The surface this binder covers on the Rho-binding antiterminator from Xanthomonadaceae is one face of a helix, together with neighbouring strands and a short stretch of loop. It mixes acidic side chains with small alanines and threonines.

Target sequence: MNATYVPIDCEFHDVLEATATTGRLVSIEYLDTSGQQQTVQARISDLQAHGGEEHMLLDDGSRIRLDAIVSVDGVRLQSDRIRSE

Starting minibinder, 81 residues: SINRMAAKMYAKRLLRTLRRIFAKKGEDMEEADRLKRRLERAKEGSDEAVELFIRLYRRVRELSPASRGLADLIYRKVFNQ

The two are predicted to dock like this:
Amino acid sequence: MNATYVPIDCEFHDVLEATATTGRLVSIEYLDTSGQQQTVQARISDLQAHGGEEHMLLDDGSRIRLDAIVSVDGVRLQSDRIRSE
Amino acid sequence: SINRMAAKMYAKRLLRTLRRIFAKKGEDMEEADRLKRRLERAKEGSDEAVELFIRLYRRVRELSPASRGLADLIYRKVFNQ
């Protein structure tokens, strides 16, 4: 992710918090820094806020910035952000 | 029973939610900042951590009907029924 962080919708943030709280395995679609969609299956270990940015920490050790997330188990973040890269 | 050792971690999650509620409503962060400082000082497993958890739980439920389900889910991680 190479853009200025934009806070995600409060309702989608609640979905991520609930997913982390239950510990269930989910399919996450996200945009990498080149603008390509990636998919990973993981449990969300935590949500982190640092330096004005928010990330989710996955149980595989990776971190994904919240505004790069496209969907979790098919629940899409409904935003107007479009990444062509 | 009560999962005292988890109360501080889950209070931090409720605090994140509370801050987003204030931001969406356009309100200042003074209450959230005070609670953050108290929570940072509270020892894991302490009575203060549990009290802060309960306060944050009640505050989120009071301020946001939309987040009540999340708050209740988190509450059950600490106060297992």
């Amino acid at each position: 992710m190479n853009a200025t962080y934009v806070p995600i919708d409060c309702e989608f943030h609640d979905v991520l918090e609930a997913t982390a709280t239950t510990g269930r395995l989910v399919s996450i679609e996200y945009l990498d820094t080149s603008g390509q969609q990636q998919t990973v299956q993981a449990r969300i270990s935590d949500l982190q806020a640092h330096g004005g940015e928010e990330h989710m920490l996955l149980d595989d050790g990776s971190r994904i910035r919240l505004d790069a997330i496209v969907s979790v188990d098919g629940v899409r973040l409904q935003s107007d952000r479009i990444r062509s890269e | 029973s009560i999962n005292r050792m988890a109360a501080k971690m889950y209070a931090k999650r409720l605090l994140r939610t509370l801050r987003r509620i204030f931001a969406k409503k356009g309100e200042d962060m003074e209450e959230a900042d005070r609670l953050k400082r108290r929570l940072e000082r509270a020892k894991e497993g302490s009575d203060e951590a549990v009290e802060l958890f309960i306060r944050l739980y009640r505050r989120v439920r009071e301020l946001s009907p939309a987040s009540r389900g999340l708050a209740d889910l988190i509450y059950r991680k600490v106060f297992n029924q």

The binder meets this surface with helix 1, carrying R13, R16 and R20, and helix 4, carrying S67, L70, L73 and K77. All structures and outcomes here are computed, not measured. Each design is compared with its parent, the best design so far.

Problem: Assess whether L73->T damages binding to the target.

Solution: It does; predicted binding suffers. In helix 4, L73 rests against target A18, T21 and T22. Threonine is shorter and more polar, so it probably covers their methyl groups less well. Leucine stays.

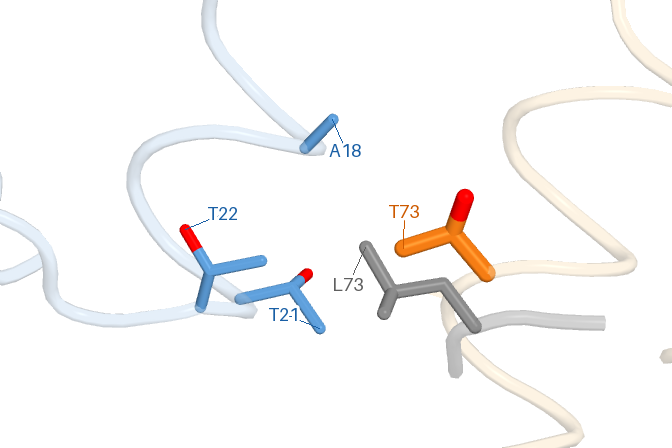
L73->T, with the old side chain gray, the new one orange and target A18, T21 and T22 blue. In every panel, a dashed line is a polar contact in that particular model; a bond that most other predictions lack is treated as absent in the text.

Problem: Does the R20->A design retain less affinity than the parent?

Solution: Yes, it is predicted to retain far less. R20, in helix 1, lies against target H13 and forms a salt bridge with target E54. Alanine has neither the reach nor the charge, which likely explains the loss.

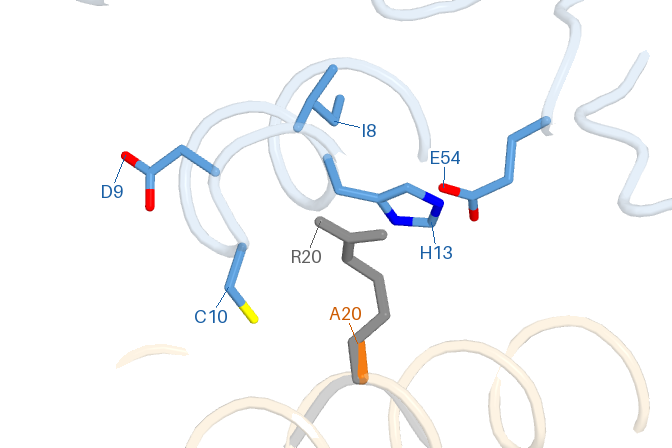
R20->A on the parent's pose, near target H13 and E54.

Problem: Is Y10->A + R16->V a gain or a loss for binding, in your view?

Solution: Seemingly a large loss, as modelled. In helix 1, Y10 only grazes target T21, whereas R16 pairs with target E17 and D46, touches target L47 and hydrogen-bonds to its backbone. Losing that network is a plausible cause, but this design cannot separate the two edits.

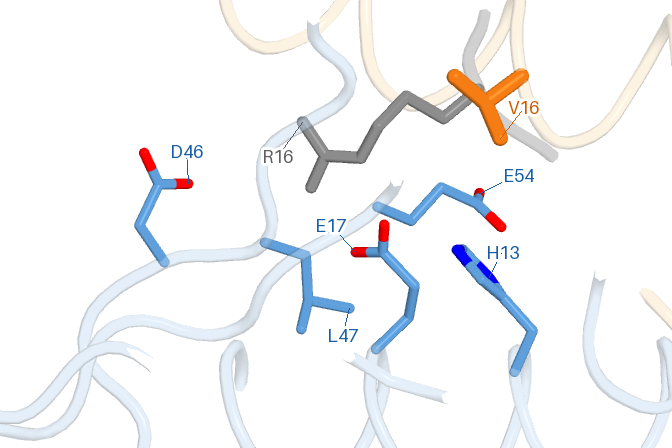
R16->V near target E17, D46 and L47.

Problem: Does L70->A make this a weaker binder?

Solution: Yes, much weaker by prediction. L70, in helix 4, sits across target D14, E17 and A18. Even acidic residues offer carbon atoms for packing, and alanine is probably too short to reach them.

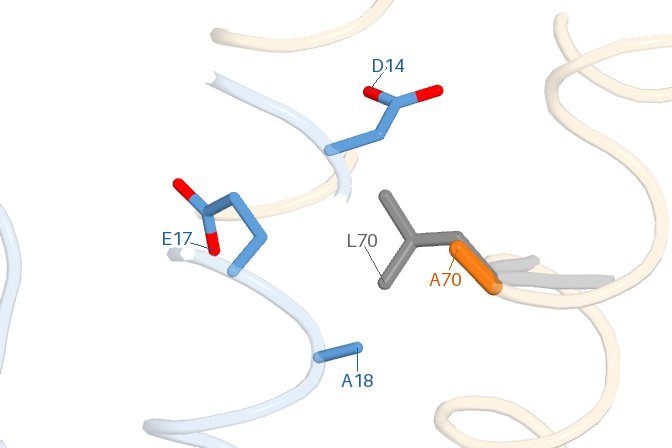
L70->A on the parent's pose, near target D14, E17 and A18.

Problem: If R13->D were the only difference from the parent, would binding remain the same?

Solution: No, it is expected to fall sharply. From helix 1, R13 forms a salt bridge with target D46 and hydrogen bonds with target T21 and the backbone of target S45. Aspartate shortens the side chain and reverses its charge, presumably turning attraction into repulsion.

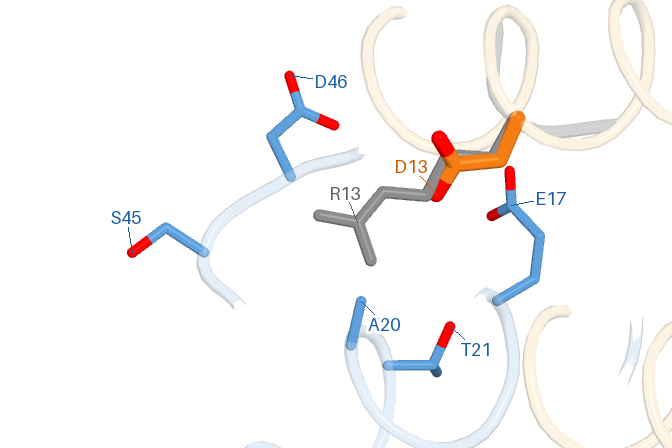
R13->D on the parent's pose, near target T21, S45 and D46.

Problem: Assess whether L70->Y + L73->F damages binding.

Solution: It does; computed binding suffers badly. Together these leucines cover target D14, E17, A18, T21 and T22. Rigid aromatic rings may be too bulky to lie neatly against that helix, although either edit, or both, could be responsible.

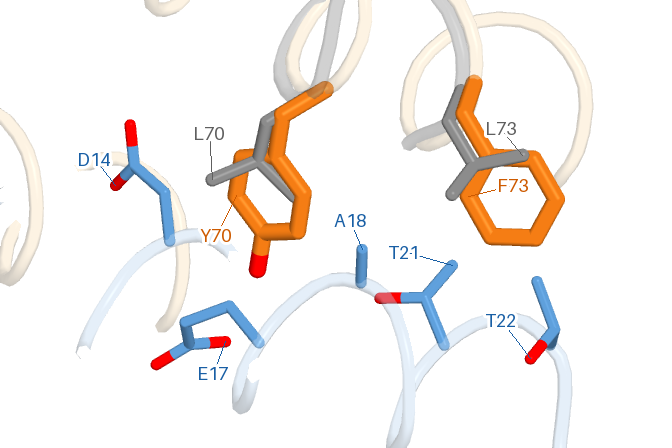
L70->Y + L73->F on the parent's pose, near target D14, E17, A18, T21 and T22.

Problem: Does the M9->K + Y10->H design retain less affinity than the parent?

Solution: No, it is predicted to hold more. Neither methionine nor lysine at position 9 of helix 1 keeps a contact with the target, and H10 only brushes target T21, as tyrosine does. Nearby, binder R13 gives up its hydrogen bond to target T21, settles against target E17 and A20, and gains a salt bridge to that glutamate. Extra positive charge may suit this acidic surface, but the edited residues' own contacts do not explain the gain. Both edits pass into the new parent.

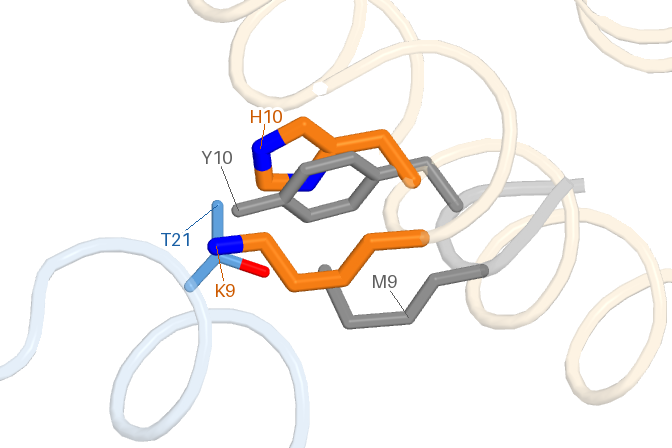
M9->K + Y10->H, shown with target T21.

Problem: Would you call R20->T a gain or a loss?

Solution: A heavy predicted loss. In this parent, R20 touches target C10 and H13, hydrogen-bonds to the backbone of target I8 and pairs with target E54. Threonine can form hydrogen bonds, but it is neutral and probably too short to span these partners.

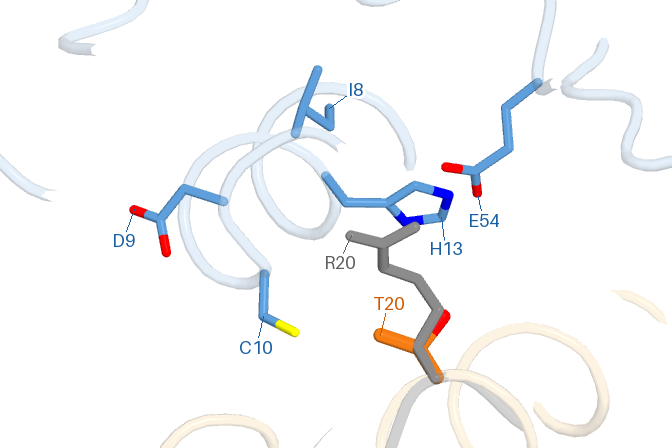
R20->T on the parent's pose, near target I8, C10, H13 and E54.

Problem: Does R16->E weaken the binder's hold on the target?

Solution: Yes, the modelled hold is far weaker. R16 bridges target E17 and D46 and donates a hydrogen bond to the backbone of target L47. Charged glutamate cannot donate that bond and would likely repel both acids.

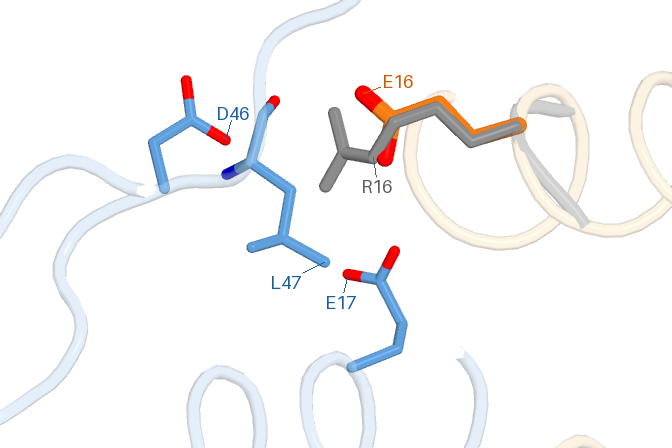
R16->E on the parent's pose, near target E17, D46 and L47.

Problem: With R16->V as the only difference from the parent, would binding stay the same?

Solution: No, predicted binding drops steeply, this time without an accompanying edit at position 10. Valine brings no negative charge, so repulsion cannot be the whole story at position 16. The likelier common cause is losing arginine's links to target E17, D46 and L47.

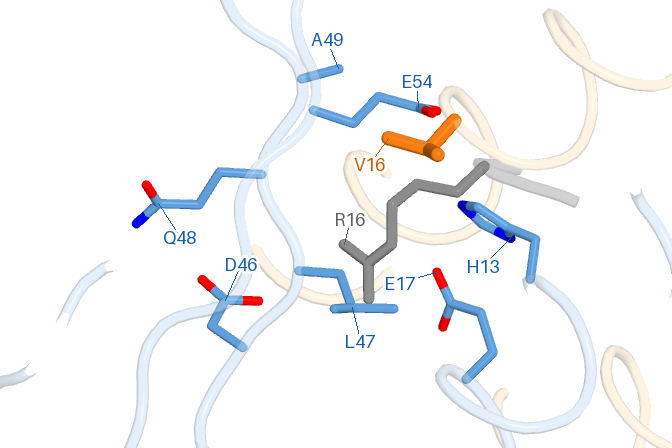
R16->V near target E17, D46 and L47.

Problem: Assess whether L70->N harms binding.

Solution: It does, severely, in the prediction. Asparagine is close to leucine in shape, but offers a polar amide where leucine lays hydrocarbon against target D14, E17 and A18. Taken with alanine, this suggests that both size and nonpolar character matter.

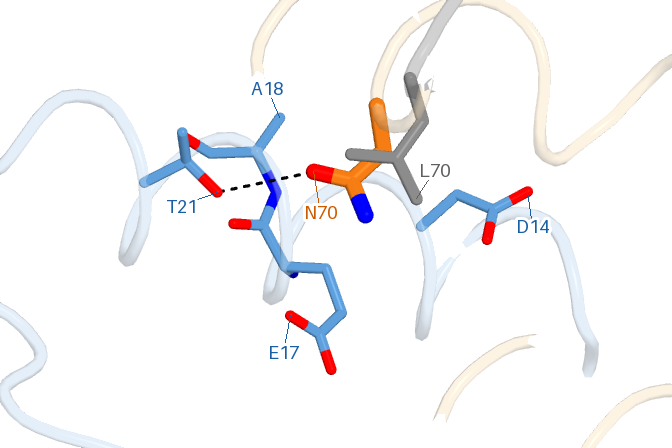
L70->N near target D14, E17, A18 and T21.

Problem: Does the T17->N design keep less affinity than the parent?

Solution: No, its computed affinity is higher. Binder T17, in helix 1, hardly reaches target D14 and E17, while asparagine makes a hydrogen bond to target D14. Binder I74 also comes to rest on target T21. The amide's longer reach plausibly turns a glancing contact into a useful one. This design becomes the parent.

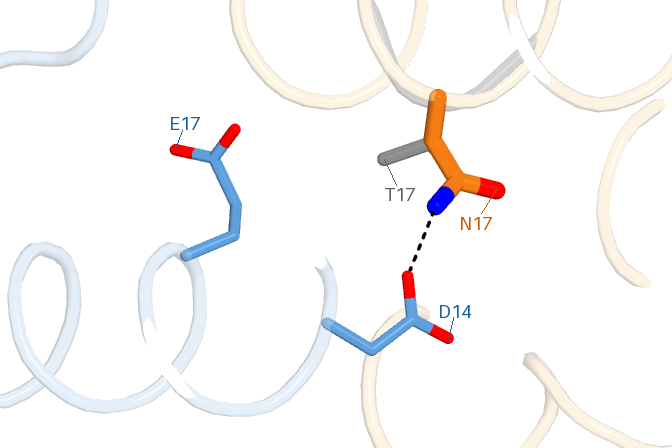
T17->N near target D14 and E17.

Problem: In your view, is R20->K + L70->I a gain or a loss?

Solution: By prediction, a large loss. Lysine keeps the charge but lacks the flat, branched tip of the arginine that engages target I8, C10, H13 and E54. Isoleucine remains nonpolar but branches nearer the backbone, which may alter the fit against target D14, E17 and A18. Shape seems to matter, though we cannot say at which position.

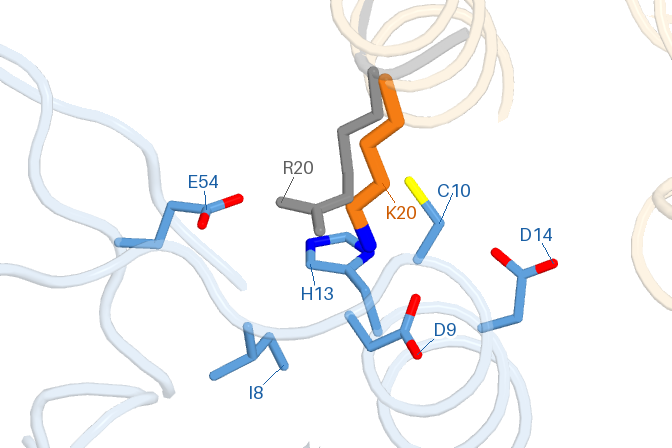
R20->K on the parent's pose, near target I8, C10, H13 and E54.

Problem: Does S67->K make this a weaker binder?

Solution: No, a stronger one, as modelled. In helix 4, serine's hydrogen bond to target D14 gives way to a salt bridge from lysine. Binder N17 moves its hydrogen bond from target D14 to target E17, and binder R20 loses touch with target C10. The new charge pair probably outweighs that loss, and K67 is carried forward.

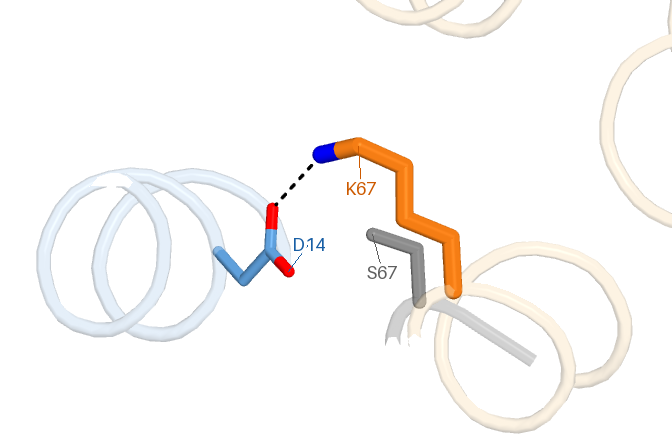
S67->K beside target D14.

Problem: If only R16->F separated a design from the parent, would binding be unchanged?

Solution: No, it is expected to decrease greatly. Phenylalanine might lean on target L47 as arginine does, but its ring can neither hydrogen-bond to that backbone nor form salt bridges with target E17 and D46. Bulk alone appears insufficient.

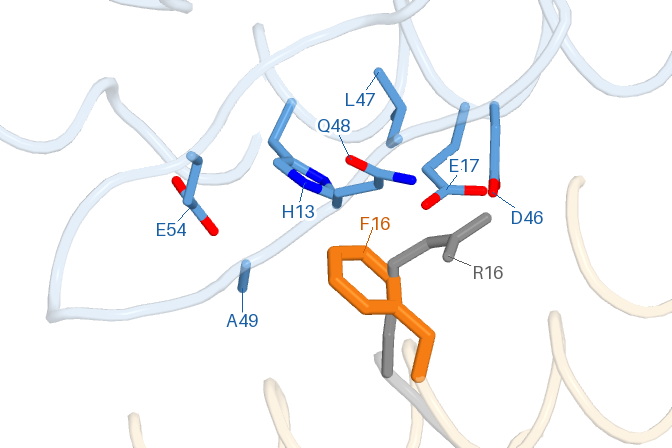
R16->F near target E17, D46 and L47.

Problem: Assess whether R16->Q damages binding.

Solution: It does; predicted binding is much poorer. Glutamine could in principle donate a hydrogen bond to the backbone of target L47, but it is shorter than arginine and has no charge for target E17 and D46. All the replacements here point to a need for reach combined with positive charge.

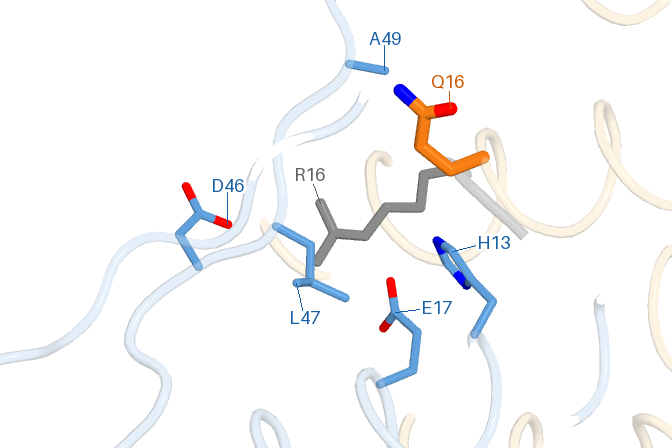
R16->Q near target E17, D46 and L47.

The best design of the series carries M9->K + Y10->H + T17->N + S67->K. It ranks far above the start in predicted binding, and its interface is modelled with confidence.

Final sequence: SINRMAAKKHAKRLLRNLRRIFAKKGEDMEEADRLKRRLERAKEGSDEAVELFIRLYRRVRELSPAKRGLADLIYRKVFNQ

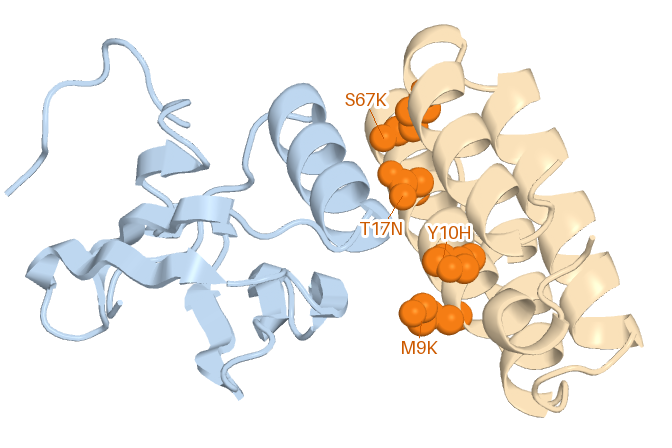
The final complex, with the target pale blue, the binder pale orange and the side chains that differ from the start as orange spheres.

Against this target, the predictions favor long, positive side chains facing the acids. On helix 1, that means R13 against target E17, A20 and T21, R16 reaching target E17, D46 and L47, and R20 at target H13 and E54. They also favor asparagine at binder position 17, within hydrogen-bonding reach of target D14 or E17, and lysine at 67 to pair with target D14. Binder K9 and H10 are supported only as a pair.

On helix 4, the predictions favor medium-sized nonpolar side chains: L70 over target D14, E17 and A18, and L73 over target A18, T21 and T22, with binder I74 and K77 also resting on target T21. They argue against replacing the three arginines with neutral or acidic residues, making either leucine polar, shrinking L70 or making both leucines aromatic. Even conservative swaps at positions 20 and 70 are disfavored when made together.